Reshaping an antibody against 6-carboxy-5,6,7,8-tetrahydropterin synthase

The surface this antibody Fv covers is a patch of helices and loops, mixing hydrophobic and charged side chains, on 6-carboxy-5,6,7,8-tetrahydropterin synthase from Bdellovibrionales. All structures and binding effects here come from computer prediction, not from experiment.

Target sequence: MTKISLSRRSYFSAAHRYYNKQWTEEINKKVFGLCYSEKGHGHNYILDTFVSGPVNKDTGMIINLIDLDALLKNFVNILDHKHLNFDLPYFKTIIPTTENIAGFCFKEIKTLLKDNALSIQLEQIRLYENQDLWVDIINE

Starting antibody, numbered sequentially along each chain: VH: QVQLQQSGAELVKPGASVKLSCKASGYTSTDYTMNWVRQRPEQGLEWIGWIVPSDDDAQYNEKFKGKATLTTDTSSSTAYMQLSRLTSEDSAVYFCARTEGWTSGTYWGQGTLVTVSA VL: DIVMTQSPATLSVTPGDRVSLSCRASQSKSAIIHWYQQKSHESPRLLIKYAVFRYSGIPSRFSGSGSGSDFTLSINSVEPEDVGVYYCQNDSQSTLTFGAGTKLELK

The predicted pose of the binder on its target:
Amino acid sequence: MTKISLSRRSYFSAAHRYYNKQWTEEINKKVFGLCYSEKGHGHNYILDTFVSGPVNKDTGMIINLIDLDALLKNFVNILDHKHLNFDLPYFKTIIPTTENIAGFCFKEIKTLLKDNALSIQLEQIRLYENQDLWVDIINE
Amino acid sequence: QVQLQQSGAELVKPGASVKLSCKASGYTSTDYTMNWVRQRPEQGLEWIGWIVPSDDDAQYNEKFKGKATLTTDTSSSTAYMQLSRLTSEDSAVYFCARTEGWTSGTYWGQGTLVTVSA
Amino acid sequence: DIVMTQSPATLSVTPGDRVSLSCRASQSKSAIIHWYQQKSHESPRLLIKYAVFRYSGIPSRFSGSGSGSDFTLSINSVEPEDVGVYYCQNDSQSTLTFGAGTKLELK
């Protein structure tokens, strides 16, 4: 069965810090290195969102890109120019690694698509921390 | 259909303690916070604190430190709040609220009326 | 802690009116805002999450807007069942705060 996947790229900038509150300062510094710095550090993230759904016979499209772009723009604004450790409730108890940020993006986008009655399925997201490091979350 | 069922109304004397419960039913993920909120008569909503069911960690509004103690029993899917040294100022309806996804207060219990009367 | 200031305190309306309820955060840039409705003798229910996203099952006449420190809940055409108190909530720090609420009532 052939599946058509449409992707859209979005951008946000965020700061974060890695620390485990159960560990001593020495262990945190050893494990996280520069990511442990109290000052934190930031990245320009790239988020690719992959969606699928039936192709509408009258339009030839899976979804109107205006609608998808509006949803994604509003979503990335949740993260944009934020310090993830302090500004987002999810990261109060979860270390904002690239994996965990991608997990947040996947879960929230999936819910937002459902809540806004869009007849499309989230197939995958890809979150780049930089051009050489990314995480994929794939819908099983 | 997640539901939060709270324990019944309490009528207690000043100085006593009361333990309120909030039982979750329906299938949900276990990685959510449980929040507690107070609403005194004719007043707005006041956040008391939150607790993560899988952790010992609770966070309290400073106003309620020493007054409220949050606990959970994950085997029964029940969250508890103990209120200590009750005064008439503690007479209120107390709500539990549980997130789904990352938004606090997605599901709300029906509230428990606590009346503190001599 | 972030203080959430709602205005007006009370809004008297006629069915069909278009209304806007204001919520202002004392600190910009970090506010993550949700809107709740509480009808008389009921628990609050979530209307809008993340300032702009209508929750599942909420009628399309409700919408949210704003960013930074200034947020608005709009009801395009008020219906009689919309009577109640509307709260905004900040959820962007380790503690949570509610605004004092806006009471929506019929004239």

Antibody residues are marked heavy or light. Each mutant is compared with the baseline, the best design so far.

1. What does heavy T33->D/G101->E/T103->N do? Predicted affinity falls. Beforehand, heavy G101 only grazes target E108, and the other two hold no steady contact. The mutant cannot be placed reliably on the target, so contacts offer no explanation. The baseline stays.

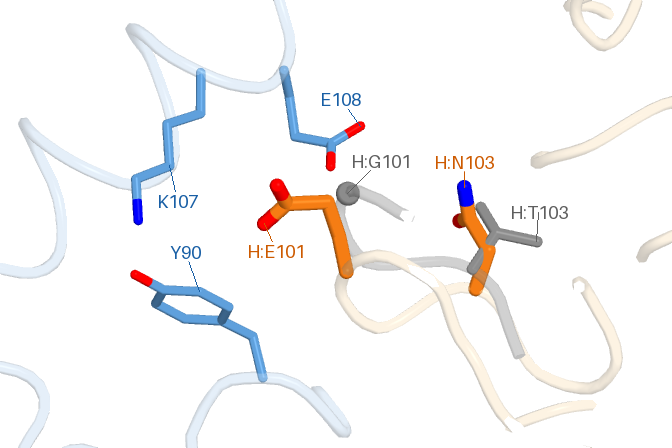
Heavy G101->E/T103->N near target Y90, K107 and E108, with old side chains gray, new ones orange and target residues blue. Here and below, any dashes link polar atoms that lie close in one sampled model; a bond that most other predictions lack is treated as absent in the text.

2. What about heavy W102->T with light I32->L/S94->Y? Computed binding goes up, and all three are kept. In CDR-H3, threonine trades tryptophan's broad contact with target Y90, F104, K107 and E108 for packing on P89 and F104. Light L32 shifts from target L88 to I78. In CDR-L3, where serine hardly reached target K92, tyrosine lies against F86 and K92 and hydrogen-bonds to the N85 backbone. That may outweigh the loss of the tryptophan and of light K49's salt bridge to target D115.

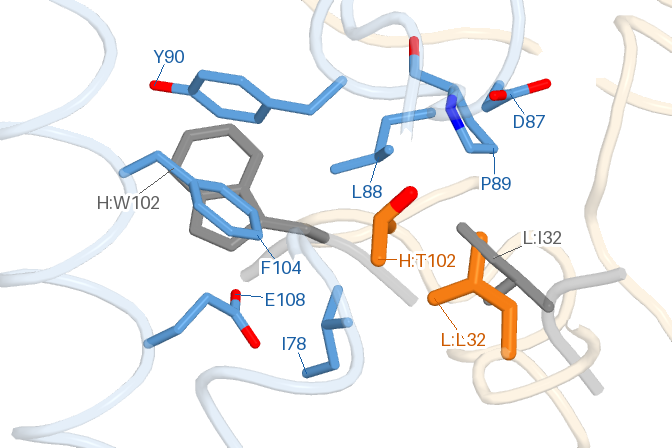
Heavy W102->T and light I32->L among target I78, L88, P89, Y90, F104 and E108.

3. How does heavy G101->E with light Q93->A fare? The pair is predicted to be beneficial and joins the baseline. Glutamate forms a salt bridge with target K107, which glycine cannot offer. Where glutamine only brushed target F86 and D87, alanine packs on F86, and its backbone hydrogen-bonds to the F86 backbone and to K92. A small side chain probably lets CDR-L3 approach closely, though either replacement could carry the gain.

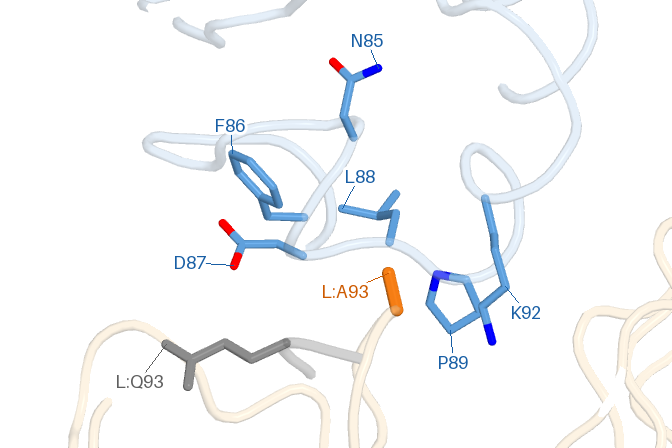
Light Q93->A near target F86, D87 and K92, with the old binder laid onto the new pose.

4. What follows from heavy D31->I/S54->H? The predicted effect is neutral, so neither is kept. In CDR-H1, isoleucine skims target T93 just as aspartate did. In CDR-H2, histidine loses serine's faint contact with target Q22 and T93. Neither position appears to contribute much here.

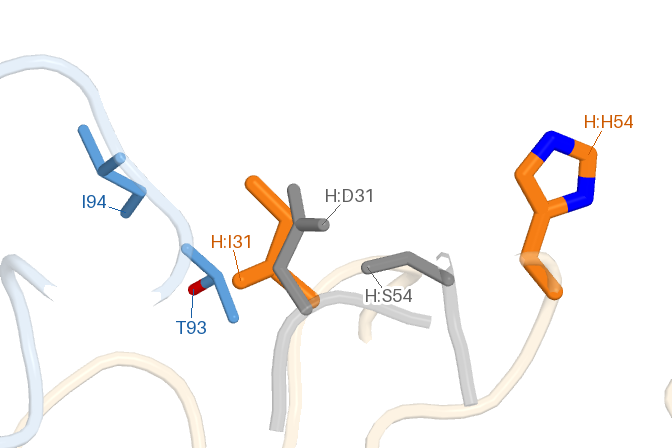
Heavy D31->I/S54->H beside target T93 and I94.

5. And light A31->K/D91->R? Predicted affinity rises, making this the baseline. Lysine just reaches target K82, where alanine had no steady partner. Arginine packs on target P89, which aspartate only grazed along with D87, and heavy E101 gains contact with P89 too. Better packing and more positive charge near acidic D87 may offset the arginine's proximity to like-charged target K92.

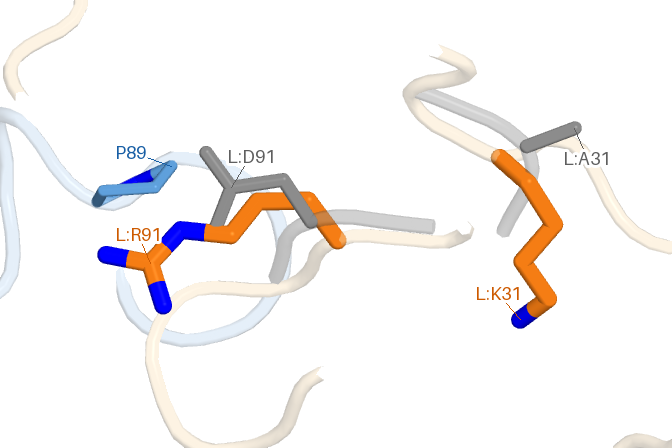
Light D91->R/A31->K, with target P89.

6. What does heavy T33->D/T103->N do on this baseline? Computed binding is about unchanged, and the pair is set aside. Heavy 33 turns a hydrogen bond with target K92 into a salt bridge, while heavy 103 rests on target T111 either way. Lost packing, of heavy E101 on target P89 and light S30 on target K82, may cancel any benefit.

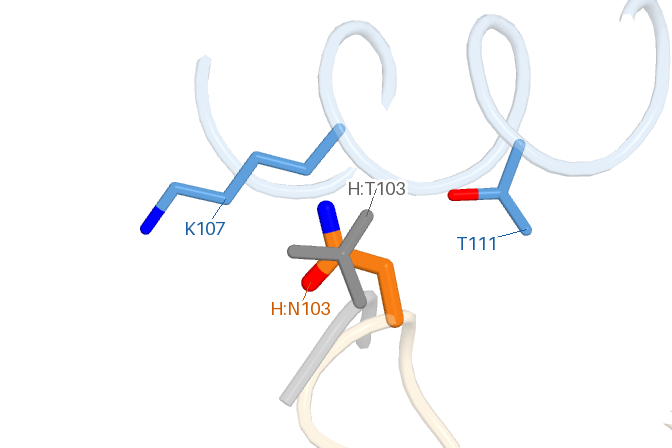
Heavy T103->N near target K107 and T111.

7. Where does heavy D55->N with light S30->G/S92->T lead? Predicted affinity falls sharply, and the baseline stands. Uncharged asparagine gives up CDR-H2 aspartate's salt bridge to target K21, glycine loses serine's packing on target K82, and light 92 stays marginal. Heavy T102 also leaves target Y90 and F104. The broken charge pair is a plausible cause, but it is not tested alone.

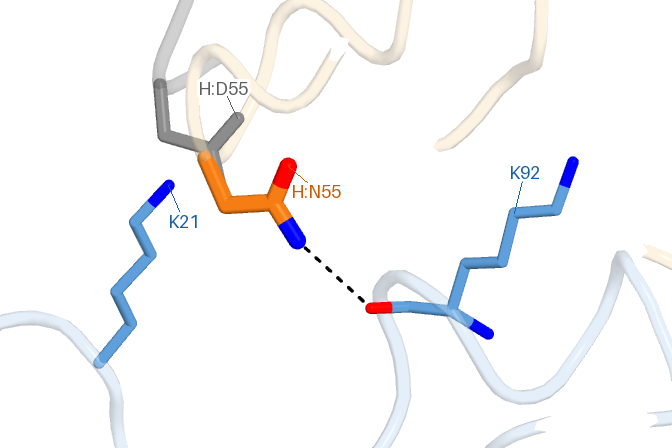
Heavy D55->N with target K21 and K92, the old binder laid onto the new pose.

8. How about heavy T103->S with light A93->F? This is predicted to be strongly deleterious and is dropped. Serine keeps the contact with target T111 and adds a backbone hydrogen bond to E108. Phenylalanine, however, loses alanine's backbone bonds to target F86 and K92 and scarcely touches F86 and D87. Its bulk probably holds the loop away.

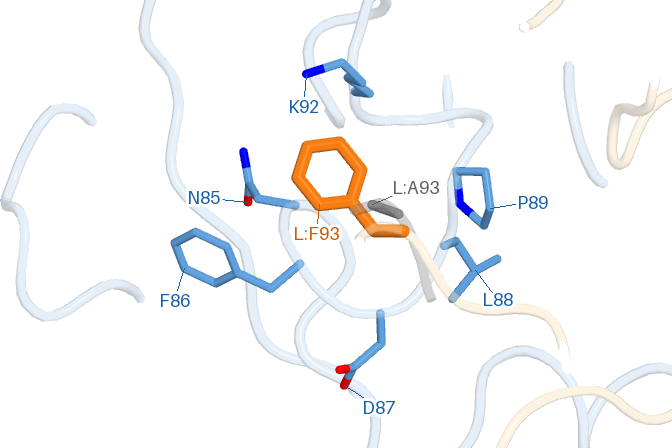
Light A93->F beside target F86, D87 and K92.

9. What comes of light R91->Y/S92->T? Computed binding goes down, so the baseline remains. Tyrosine spreads over target D87, L88 and P89, more than arginine covered, while threonine is as peripheral as serine. These contacts do not explain the decline. Losing the positive charge may matter, as may heavy E101 and T102 slipping off target P89 and Y90, respectively.

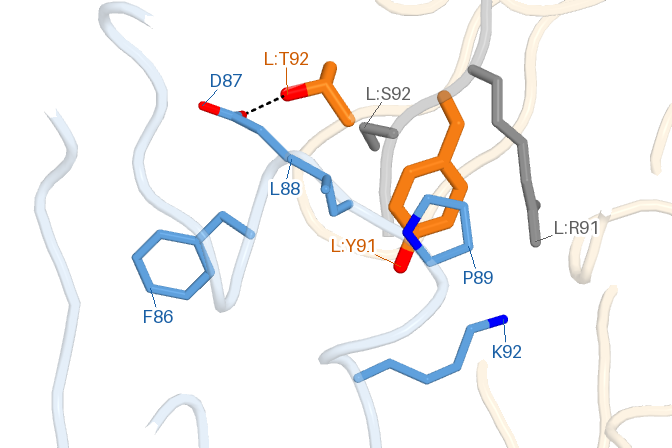
Light R91->Y/S92->T near target F86, D87, L88, P89 and K92.

10. What happens with heavy D31->E/T33->D/T103->N/G105->T? Predicted affinity rises, and all four carry forward. Heavy 31 goes from grazing target T93 to a backbone hydrogen bond with it, and heavy D33 forms a salt bridge with target K92. Heavy N103 leaves target T111 to pack on L88 and P89 and hydrogen-bond to the Y90 backbone. Light K31 now pairs with target D87, and light S56 bonds to target D115. Since the replacements at heavy 33 and 103 were neutral by themselves, heavy E31 or T105 presumably helps, although heavy 105 has no steady contact before or after.

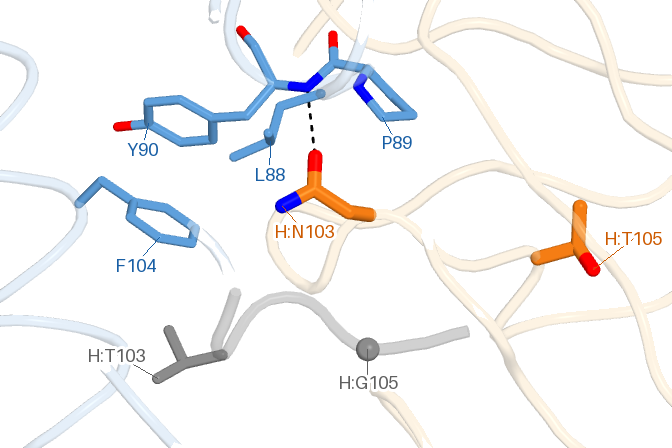
Heavy T103->N/G105->T near target L88, P89, Y90 and F104, with the old binder laid onto the new pose.

11. What is the effect of heavy D33->N with light K31->Y/F53->A/S56->N? Computed binding drops steeply, and none is adopted. The original side chains supplied salt bridges to target K92 and D87, CDR-L2 packing on N74, F75 and L112, and a hydrogen bond to D115. No dependable pose emerges, so the loss cannot be traced to any one replacement.

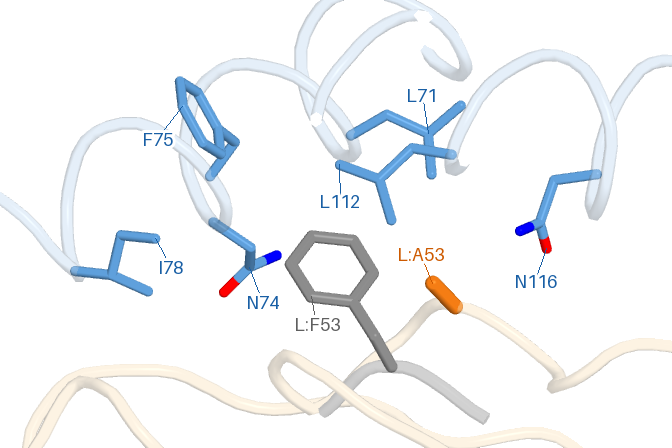
Light F53->A among target L71, N74, F75, I78 and L112.

12. How does heavy E31->Y/N103->I with light A93->M compare? It is predicted to be markedly deleterious, leaving the baseline in place. Tyrosine swaps the bond to target T93 for one to the P89 backbone and packs on Y90 and I94. Isoleucine packs on target P89 and Y90 but lacks asparagine's hydrogen bond. Methionine touches target F86 and K92 without alanine's backbone bonds, and heavy D33 loses its salt bridge. Added packing seems a poor substitute for these polar links.

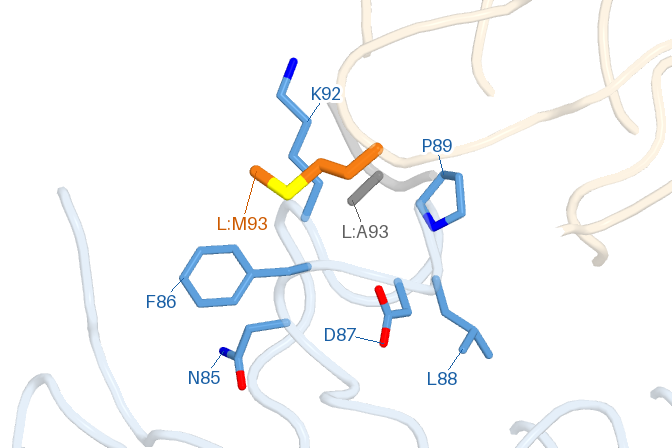
Light A93->M beside target F86, D87 and K92.

13. What if we make light F53->Y/Y94->F? Predicted affinity falls a long way, and both are discarded. One hydroxyl is added to the ring lying on target N74, F75 and L112, and another is removed from the ring on F86 and K92. The first may sit badly in a largely hydrophobic patch, but the mutant's placement is too uncertain to tell.

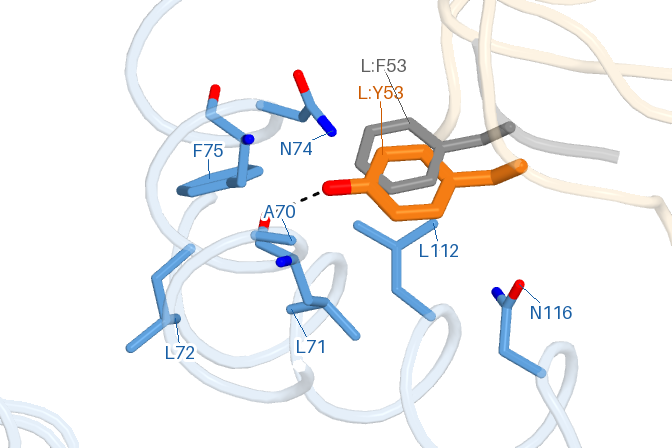
Light F53->Y among target L71, N74, F75 and L112.

14. What does light K31->H/F53->H/R91->Q bring? Computed binding goes down substantially, and the baseline holds. Light H31 loses lysine's salt bridge to target D87. Light H53 keeps target N74 and L112 and bonds to the N74 backbone, but lets go of F75. Glutamine still packs on target P89. Reduced positive charge and a more polar ring may both contribute.

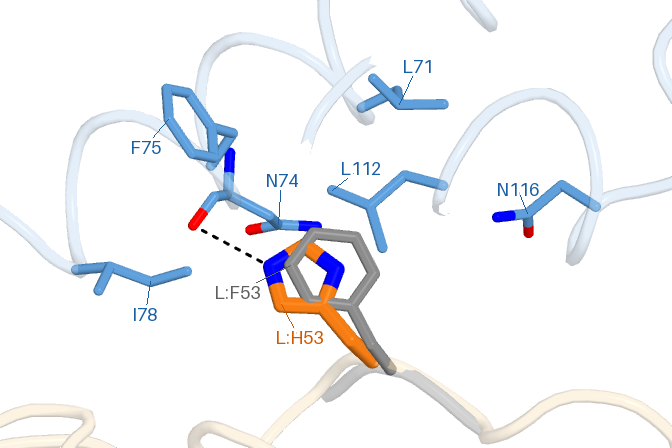
Light F53->H among target L71, N74, F75 and L112.

The best design overall is mutant 10, with a confidently modelled interface and far better predicted binding than the start: VH: QVQLQQSGAELVKPGASVKLSCKASGYTSTEYDMNWVRQRPEQGLEWIGWIVPSDDDAQYNEKFKGKATLTTDTSSSTAYMQLSRLTSEDSAVYFCARTEETNSTTYWGQGTLVTVSA VL: DIVMTQSPATLSVTPGDRVSLSCRASQSKSKLIHWYQQKSHESPRLLIKYAVFRYSGIPSRFSGSGSGSDFTLSINSVEPEDVGVYYCQNRSAYTLTFGAGTKLELK

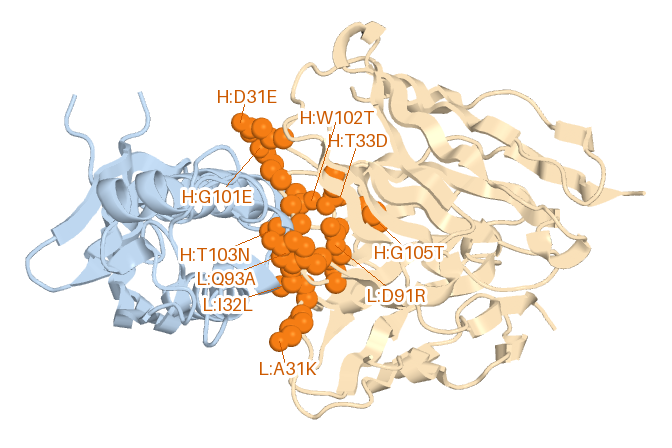
The final complex, with the target pale blue, the binder pale orange and side chains that differ from the start as orange spheres.

So what does this target want? Replacements always came in groups, so single-position lessons remain inferences. The predictions favor complementary charges: heavy D33 facing target K92, heavy D55 and D57 facing K21, heavy E101 facing K107, and light K31 and K49 facing D87 and E108. They favor aromatic packing, with light F53 on target F75 and L112, light Y94 on F86 and K92, and heavy W50 on K92. Along the target's stretch from F86 to Y90, they favor a small light A93 that permits backbone bonding, a long basic light R91 and a hydrogen-bonding heavy N103. They argue against bulk at light 93, a smaller or more polar residue at light 53, and neutralizing the charges that form salt bridges.